The starting design is a 90-residue minibinder that lays its first and fourth helices against strands and loops of its target, the immunity protein Imm1 from Clostridiaceae. All structures and binding outcomes here are computed, and none comes from an experiment.

Target sequence: MDFSSLVLMEKDIKTNQFIKEMGSFAVNEGAEYITKFYYDGEKVNIFFDTNRDVEEWEFYAIYDLFDGSAFEENGFILEEVDDEYNPTWVLKFDYIEEHNKMEEKIQLACEIIEEEMNKVFENIKNKEEEYKE

Starting design: NNEKLFGMVRDAVEYLADYLLYLAKKNPDNPIIKELYEEAMGLVEDPDSTKEEFEELYDKVKEFKKTADEMAQIVLEEFLYAVKQVLKRM

Co-folded model of the target and the binder:
């Protein structure tokens, strides 16, 4: 929300060091959830979380109820990320050479993130008692 | 609570530090970049680091950003935003 684009950096997974700038890409509303954005030499990685601190019961409910099907239908691999303070996922997809198509893919990720995040927070509202015990 | 938020700010600052290291390697004639990297990692590694120390680092990197090239300014703004979002919760 405070910026209109993200820079894709290449990162060497063996050394955990940034290697180079791959390009700058326009983003839209779901980008506020994104916490890391890099190319690992094989896949583009988009990490995202809840963009808010959740209670313990919400943590479990959100992981249980978050629906990743729209990501898979649109060519993303979705994985949960362990050992984070709030629910966190990573999207992975192959690098796209054409700038406009890469930009469209990133913007699509943002849109699905926002939609599915709104849905999961709505869906957990009546589940508090189930997850507090 | 504070322990959760300190973990989150350390993670955000460590990610910023990864980029500062990248910049320091590309700009070896500017010792300020390496000094910022070392300060950032010092705070990450010190269990007694304070919110005020993280805020001071944030301000120093923000001032450095003004002197960086266009691409580096964009990237630094991304990483500084992430740090600031956690600091606001603390």
């Amino acid at each position: 929300m405070d910026f209109s684009s993200l820079v894709l950096m290449e990162k060497d997974i063996k050394t955990n060091q940034f290697i180079k700038e791959m390009g700058s890409f326009a983003v839209n509303e779901g980008a506020e959830y994104i916490t890391k954005f890099y190319y690992d030499g094989e896949k583009v990685n988009i990490f995202f979380d809840t963009n808010r601190d959740v209670e313990e019961w919400e943590f479990y409910a959100i992981y249980d109820l978050f629906d990743g099907s729209a990501f898979e239908e649109n060519g993303f691999i979705l994985e949960e990320v362990d050992d984070e303070y709030n629910p966190t996922w990573v999207l992975k997809f192959d690098y796209i050479e054409e700038h406009n198509k890469m930009e469209e893919k990133i913007q699509l990720a943002c849109e699905i993130i926002e939609e599915e995040m709104n849905k999961v927070f709505e869906n957990i509202k009546n589940k508090e008692e189930e997850y507090k015990e | 609570n504070n322990e959760k938020l300190f973990g989150m700010v350390r993670d955000a600052v460590e990610y910023l530090a990864d980029y500062l290291l990248y910049l320091a390697k590309k700009n070896p004639d500017n010792p300020i970049i390496k000094e910022l990297y070392e300060e950032a990692m010092g705070l990450v590694e010190d269990p007694d680091s304070t919110k005020e120390e993280f805020e001071e680092l944030y301000d120093k990197v923000k001032e450095f950003k003004k002197t960086a090239d266009e691409m580096a300014q964009i990237v630094l703004e991304e990483f500084l935003y992430a740090v600031k979002q956690v600091l606001k919760r603390m």

Residues of Imm1 are always marked as the target's, and the rest belong to the binder. On helix 1, Lys4 and Met8 lie against target Tyr85 in a loop, while Tyr15, Asp18, Tyr19 and Tyr22 gather around target Phe18 on a strand. On helix 4, Met71, Ile74 and Val75 cover target Val7, and Arg89 forms a salt bridge with target Asp53. Each variant is compared with the working design, the best one up to that point.

Lys4Val, early in helix 1, lowers predicted affinity. Lysine rests against target Tyr85 and hydrogen-bonds to its backbone and to target Asn86, whereas valine keeps only the packing. A short, branched, uncharged side chain may be a poor match for this loop and its acidic surroundings.

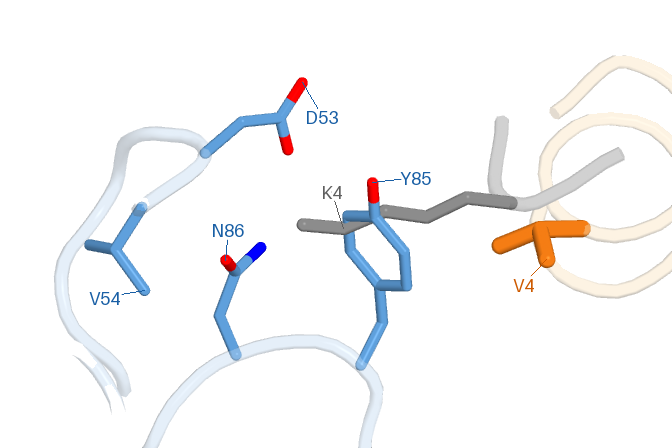
Lys4Val beside target Asp53, Tyr85 and Asn86, with the old side chain in gray, the new one in orange and target residues in blue. The close-ups each come from a single predicted structure, whose polar contacts are dashed; the text goes by what most predictions agree on, which may be fewer bonds.

Phe79Glu, on helix 4, is predicted to be neutral. Glutamate gives up the ring's contact with target Phe18 and finds no lasting partner, and Tyr22 loses its hydrogen bond to target Glu21. Helix 1 may cover target Phe18 well enough alone. As with any neutral result, the working design stays unchanged.

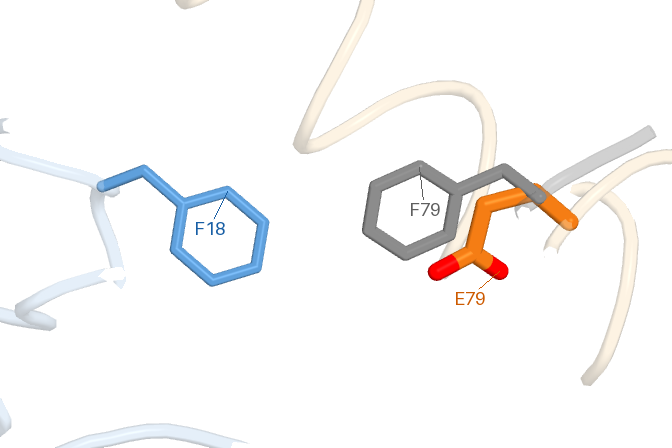
Phe79Glu near target Phe18.

With Tyr22Val, the binder is far less likely to bind, by the model. The tyrosine on helix 1 spreads across target Met9, Phe18, Ile19, Lys20 and Glu21, but valine reaches only target Phe18. Tyr19 takes over the hydrogen bond to target Glu21, which suggests that the main cost is lost coverage of the strands. Tyr22 stays.

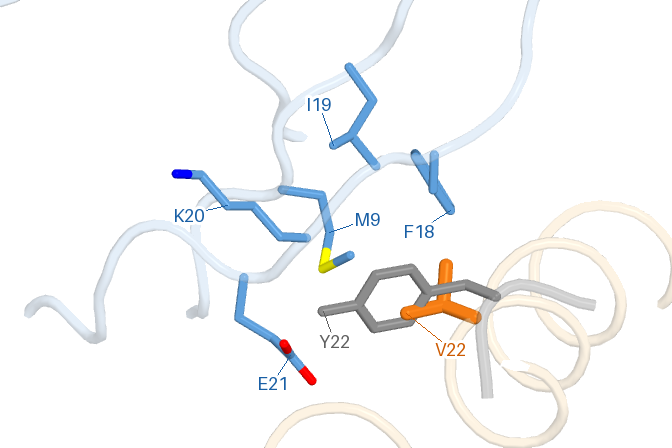
Tyr22Val against target Met9, Phe18, Ile19, Lys20 and Glu21.

Met8Asn, on helix 1, is predicted to be deleterious. Both side chains touch target Tyr85, while elsewhere Tyr15 gains a hydrogen bond to the backbone of target Phe37 and Phe79 leaves target Phe18. These contacts give no clear cause, though flexible, nonpolar methionine plausibly suits an aromatic ring better than a short amide does. The edit is dropped.

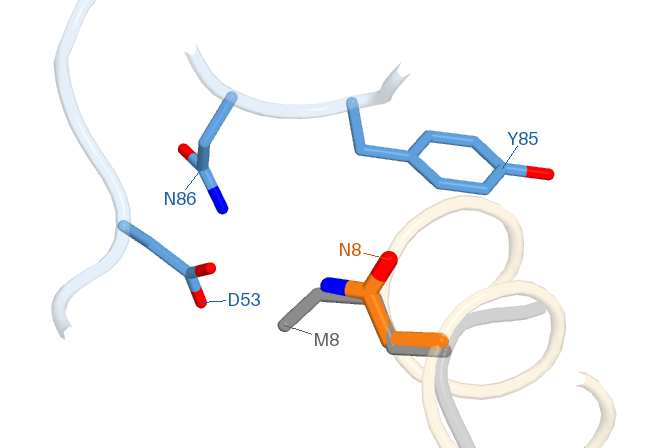
Met8Asn with target Asp53, Tyr85 and Asn86.

Val75Ala is predicted to stabilize the complex. Alanine still touches target Val7, and its neighbor Ile74 now reaches target Ser5. Tyr15 gains a hydrogen bond to the backbone of target Phe37, while Tyr22 loses its bond to target Glu21. The smaller residue may let helix 4 settle more comfortably on the strand, and alanine generally favors helices more than valine does. This variant becomes the working design.

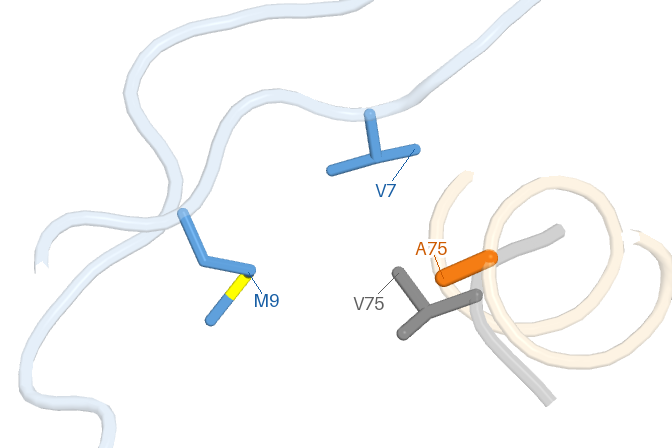
Val75Ala facing target Val7 and Met9.

Tyr81Asn leaves predicted affinity about the same. In the working design, this helix 4 ring lies against target Met1, Asp2, Phe3 and Glu32, and asparagine holds on to none of them. Chain ends are often mobile, so packing against the target's N-terminus may be worth little. Tyr81 is retained.

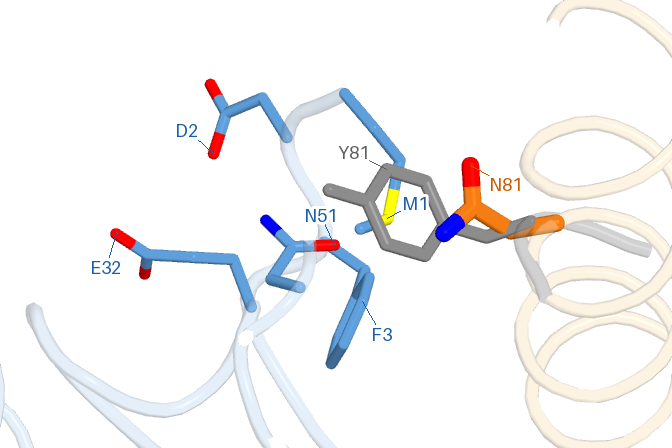
Tyr81Asn among target Met1, Asp2, Phe3 and Glu32.

Lys25Arg, late in helix 1, is neutral in the prediction. Arginine preserves the hydrogen bond to target Gln17 and adds one to the backbone of target Phe18. Polar groups must give up water to pair with each other, which may cancel the gain. The working design keeps lysine.

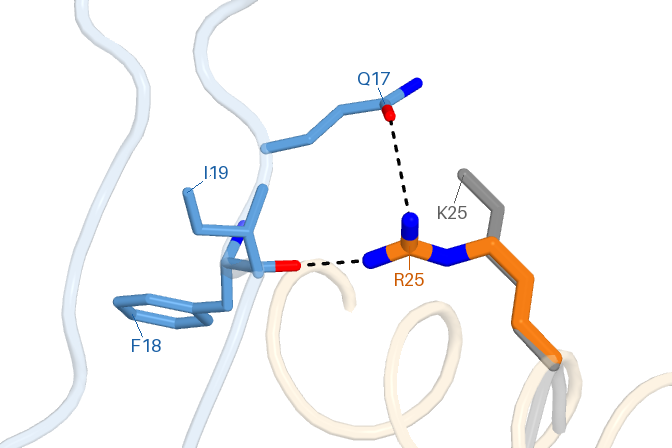
Lys25Arg alongside target Gln17, Phe18 and Ile19.

Lys25Ser, at the same position, is about as likely to bind as the working design, by the model. The short serine loses the bond to target Gln17, while Arg89 picks up one to target Asn51. Since neither adding nor removing a bond here shifts the outcome, position 25 seems to contribute little, and it is left alone.

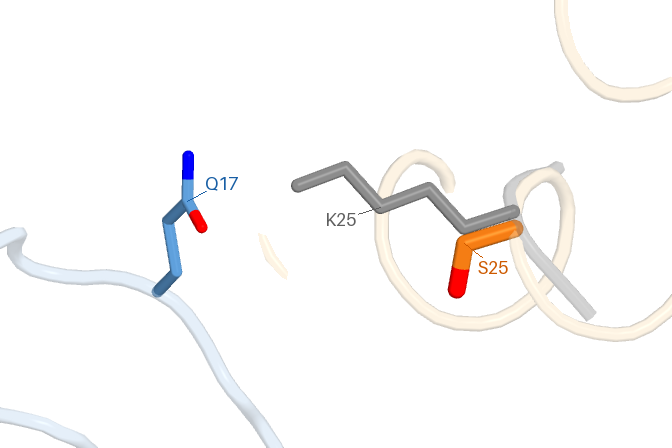
Lys25Ser near target Gln17.

Ala82Leu, on helix 4, gives higher predicted affinity. Alanine has no consistent partner, whereas leucine reaches target Thr35 on a strand. Elsewhere, Tyr22 parts from target Lys20, Tyr81 parts from target Met1, and Glu78 loses its hydrogen bond to the backbone of target Val7. Filling unused space with a nonpolar side chain apparently outweighs these losses. The edit joins Val75Ala in the working design.

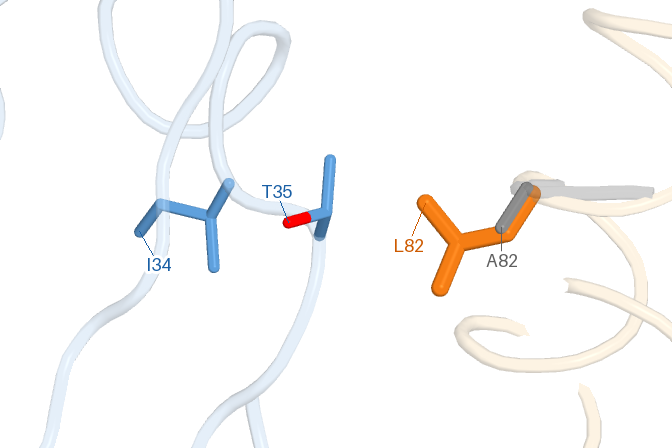
Ala82Leu next to target Ile34 and Thr35.

Glu78His, a helical turn away, is predicted to be beneficial. Glutamate touches only target Leu6, but histidine fits among target Phe3, Leu6 and Ile34 and hydrogen-bonds to the backbone of the last. A largely uncharged ring probably suits this nonpolar patch better than a carboxylate, which is costly to bury. Ile74 also reaches target Ser24, and new hydrogen bonds link Tyr81 to the backbone of target Glu32 and Gln85 to target Asn51. The edit is carried forward.

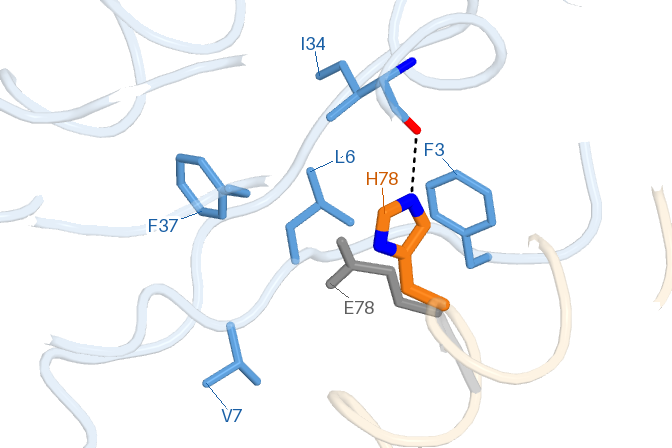
Glu78His amid target Phe3, Leu6, Val7 and Ile34.

Tyr15Arg, on helix 1, makes no clear difference to predicted affinity. Tyrosine contacts target Phe18 and Lys36 and bonds to the backbone of target Phe37. Arginine stays on target Lys36 but otherwise turns to target Thr35, touching it and bonding to its backbone. Ile74 and Gln85 lose their links to target Ser24 and Asn51, respectively. The exchange looks roughly even, and Tyr15 remains.

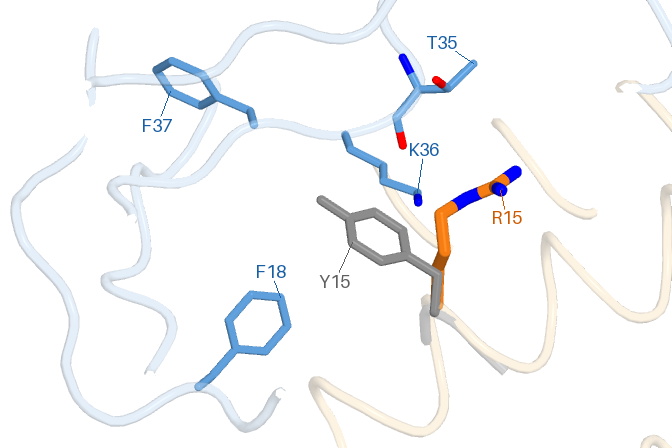
Tyr15Arg with target Phe18, Thr35, Lys36 and Phe37.

Gly7Met is predicted neither to stabilize nor to destabilize the complex. Glycine only grazes target Tyr85, while methionine lies against it. With Lys4 and Met8 already on that ring, more packing from helix 1 may be redundant. The edit is not kept.

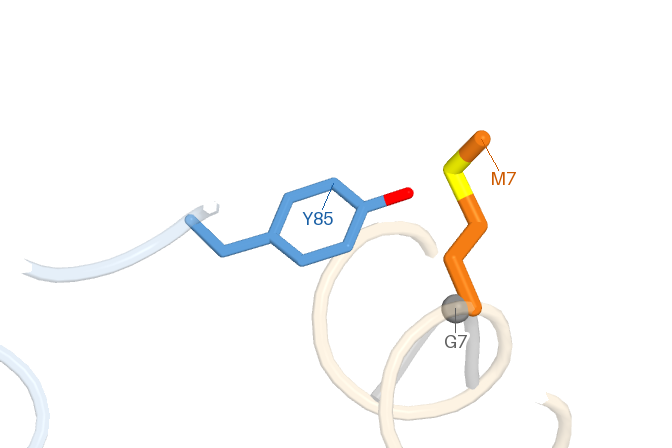
Gly7Met beside target Tyr85.

Lys4Arg is predicted to be neutral. In the current working design, lysine touches target Asp53 and Tyr85, forms a salt bridge with the aspartate and hydrogen-bonds to target Asn86. Arginine retains only the packing against target Tyr85, just as valine did in an earlier background with a worse outcome. Length or positive charge may therefore matter more than any particular bond. Lys4 stays.

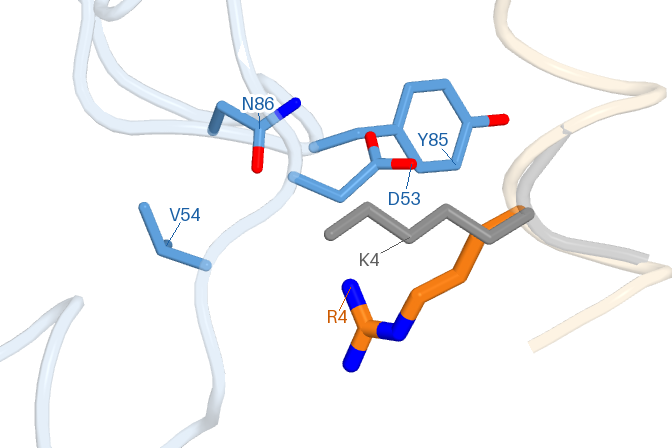
Lys4Arg near target Asp53, Tyr85 and Asn86.

With Met71Glu, on helix 4, predicted affinity is essentially unchanged. Methionine's packing against target Val7 and Glu21 gives way to a negative charge near that same target glutamate, and Glu77 loses touch with target Phe3. The contacts do not explain why this goes unpenalized, although water could screen the charges. Methionine is kept.

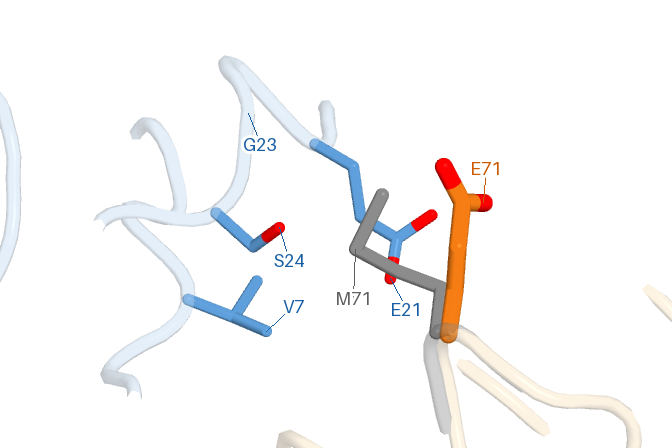
Met71Glu facing target Val7, Glu21 and Ser24.

Tyr22Met leaves the binder about as likely to bind, by the model. Methionine covers target Met9, Phe18, Ile19 and Glu21 as tyrosine does, and adds target Lys20. Tyr19 also touches and hydrogen-bonds to target Glu21. Set beside the large predicted loss with valine, this suggests that position 22 needs enough reach to span the strands, with or without a ring. The working design retains tyrosine.

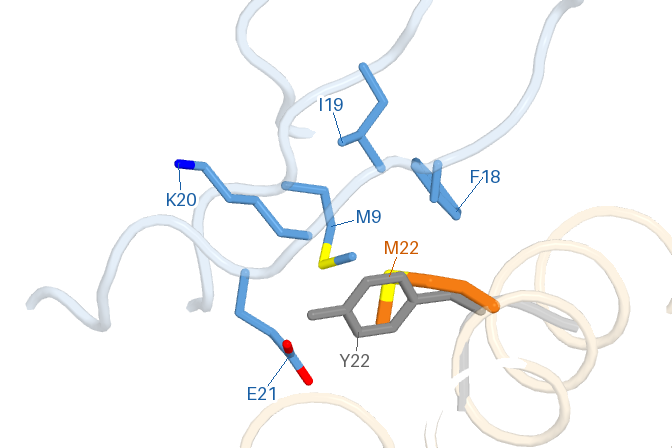
Tyr22Met across target Met9, Phe18, Ile19, Lys20 and Glu21.

Met71Leu has a neutral predicted effect. Leucine reproduces the packing against target Val7 and Glu21, and Tyr19 gains a hydrogen bond to the latter. Because a nonpolar replacement and an acidic one fare alike, position 71 appears permissive. The edit is set aside.

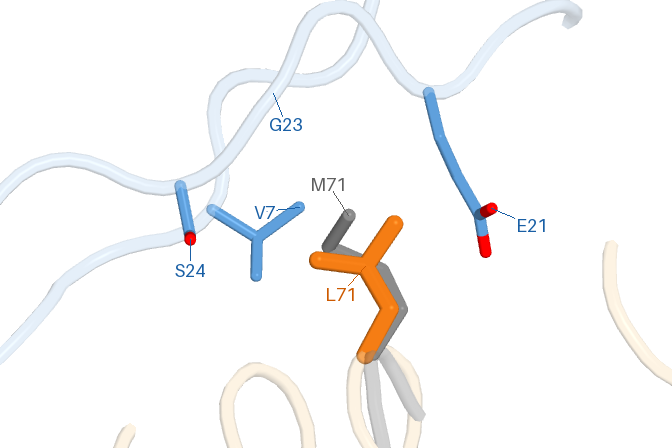
Met71Leu next to target Val7, Glu21 and Ser24.

Gln85Ile, late in helix 4, leaves predicted affinity about where it was. The hydrogen bond to target Asn51 gives way to a glancing contact, and Glu77 leaves target Phe3. Meanwhile target Asp2 gains packing from Tyr81 and a salt bridge from Lys84, which may balance the losses. Gln85 remains.

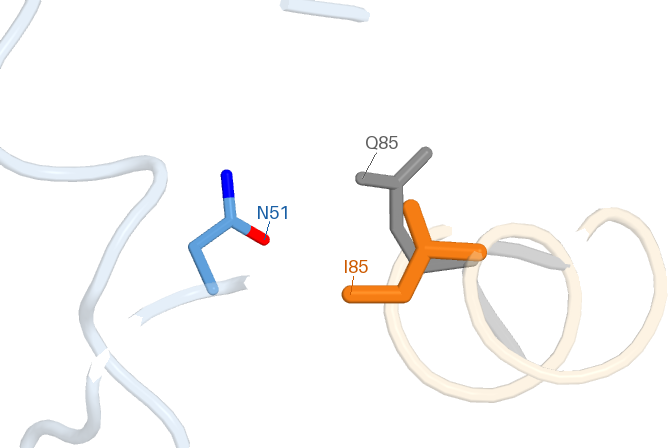
Gln85Ile beside target Asn51.

Asp11Leu, on helix 1, is predicted to be neutral. It removes a negative charge close to target Glu84 and adds packing against target Tyr85. Both changes look favorable, but the repulsion may be weak and, as Gly7Met suggests, that ring may already be adequately covered. Asp11 stays.

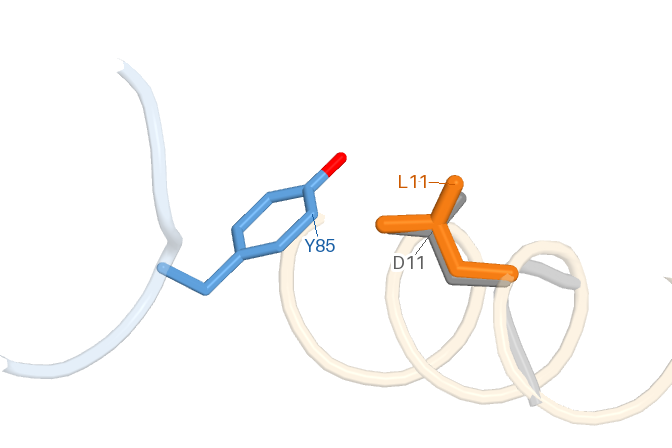
Asp11Leu near target Tyr85.

The best design overall is Val75Ala+Glu78His+Ala82Leu, with its edits on successive turns of helix 4. By the model it is far more likely to bind than the starting design, and its interface is predicted with confidence.

Final design: NNEKLFGMVRDAVEYLADYLLYLAKKNPDNPIIKELYEEAMGLVEDPDSTKEEFEELYDKVKEFKKTADEMAQIALEHFLYLVKQVLKRM

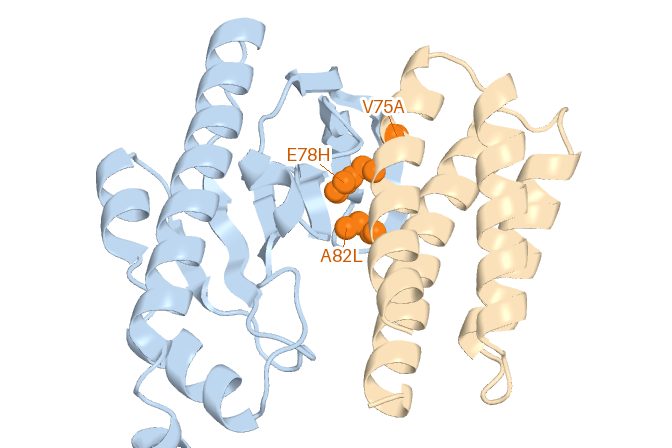
The whole final complex, with the target in pale blue, the binder in pale orange and the side chains of Val75Ala+Glu78His+Ala82Leu as orange spheres.

Against Imm1, the predictions favor a helix 4 whose side chains are sized to the target's strands. That means a small residue at position 75 over target Val7, and a larger nonpolar one such as leucine at 82 to reach target Thr35. Between them, histidine at 78 can pack among target Phe3, Leu6 and Ile34 while bonding to the backbone. On helix 1, they favor a long side chain such as tyrosine or methionine at 22 to cover the patch around target Phe18, with lysine or arginine at 4 and methionine at 8 against target Tyr85.

The choices to avoid, by the same predictions, are valine at 4 and especially at 22, asparagine at 8, and a return to valine at 75, glutamate at 78 or alanine at 82. Positions 7, 11, 15, 25, 71, 79, 81 and 85 tolerate the replacements tried, at least singly, and neither extra hydrogen bonding at 25 nor extra packing against target Tyr85 is expected to improve binding on its own.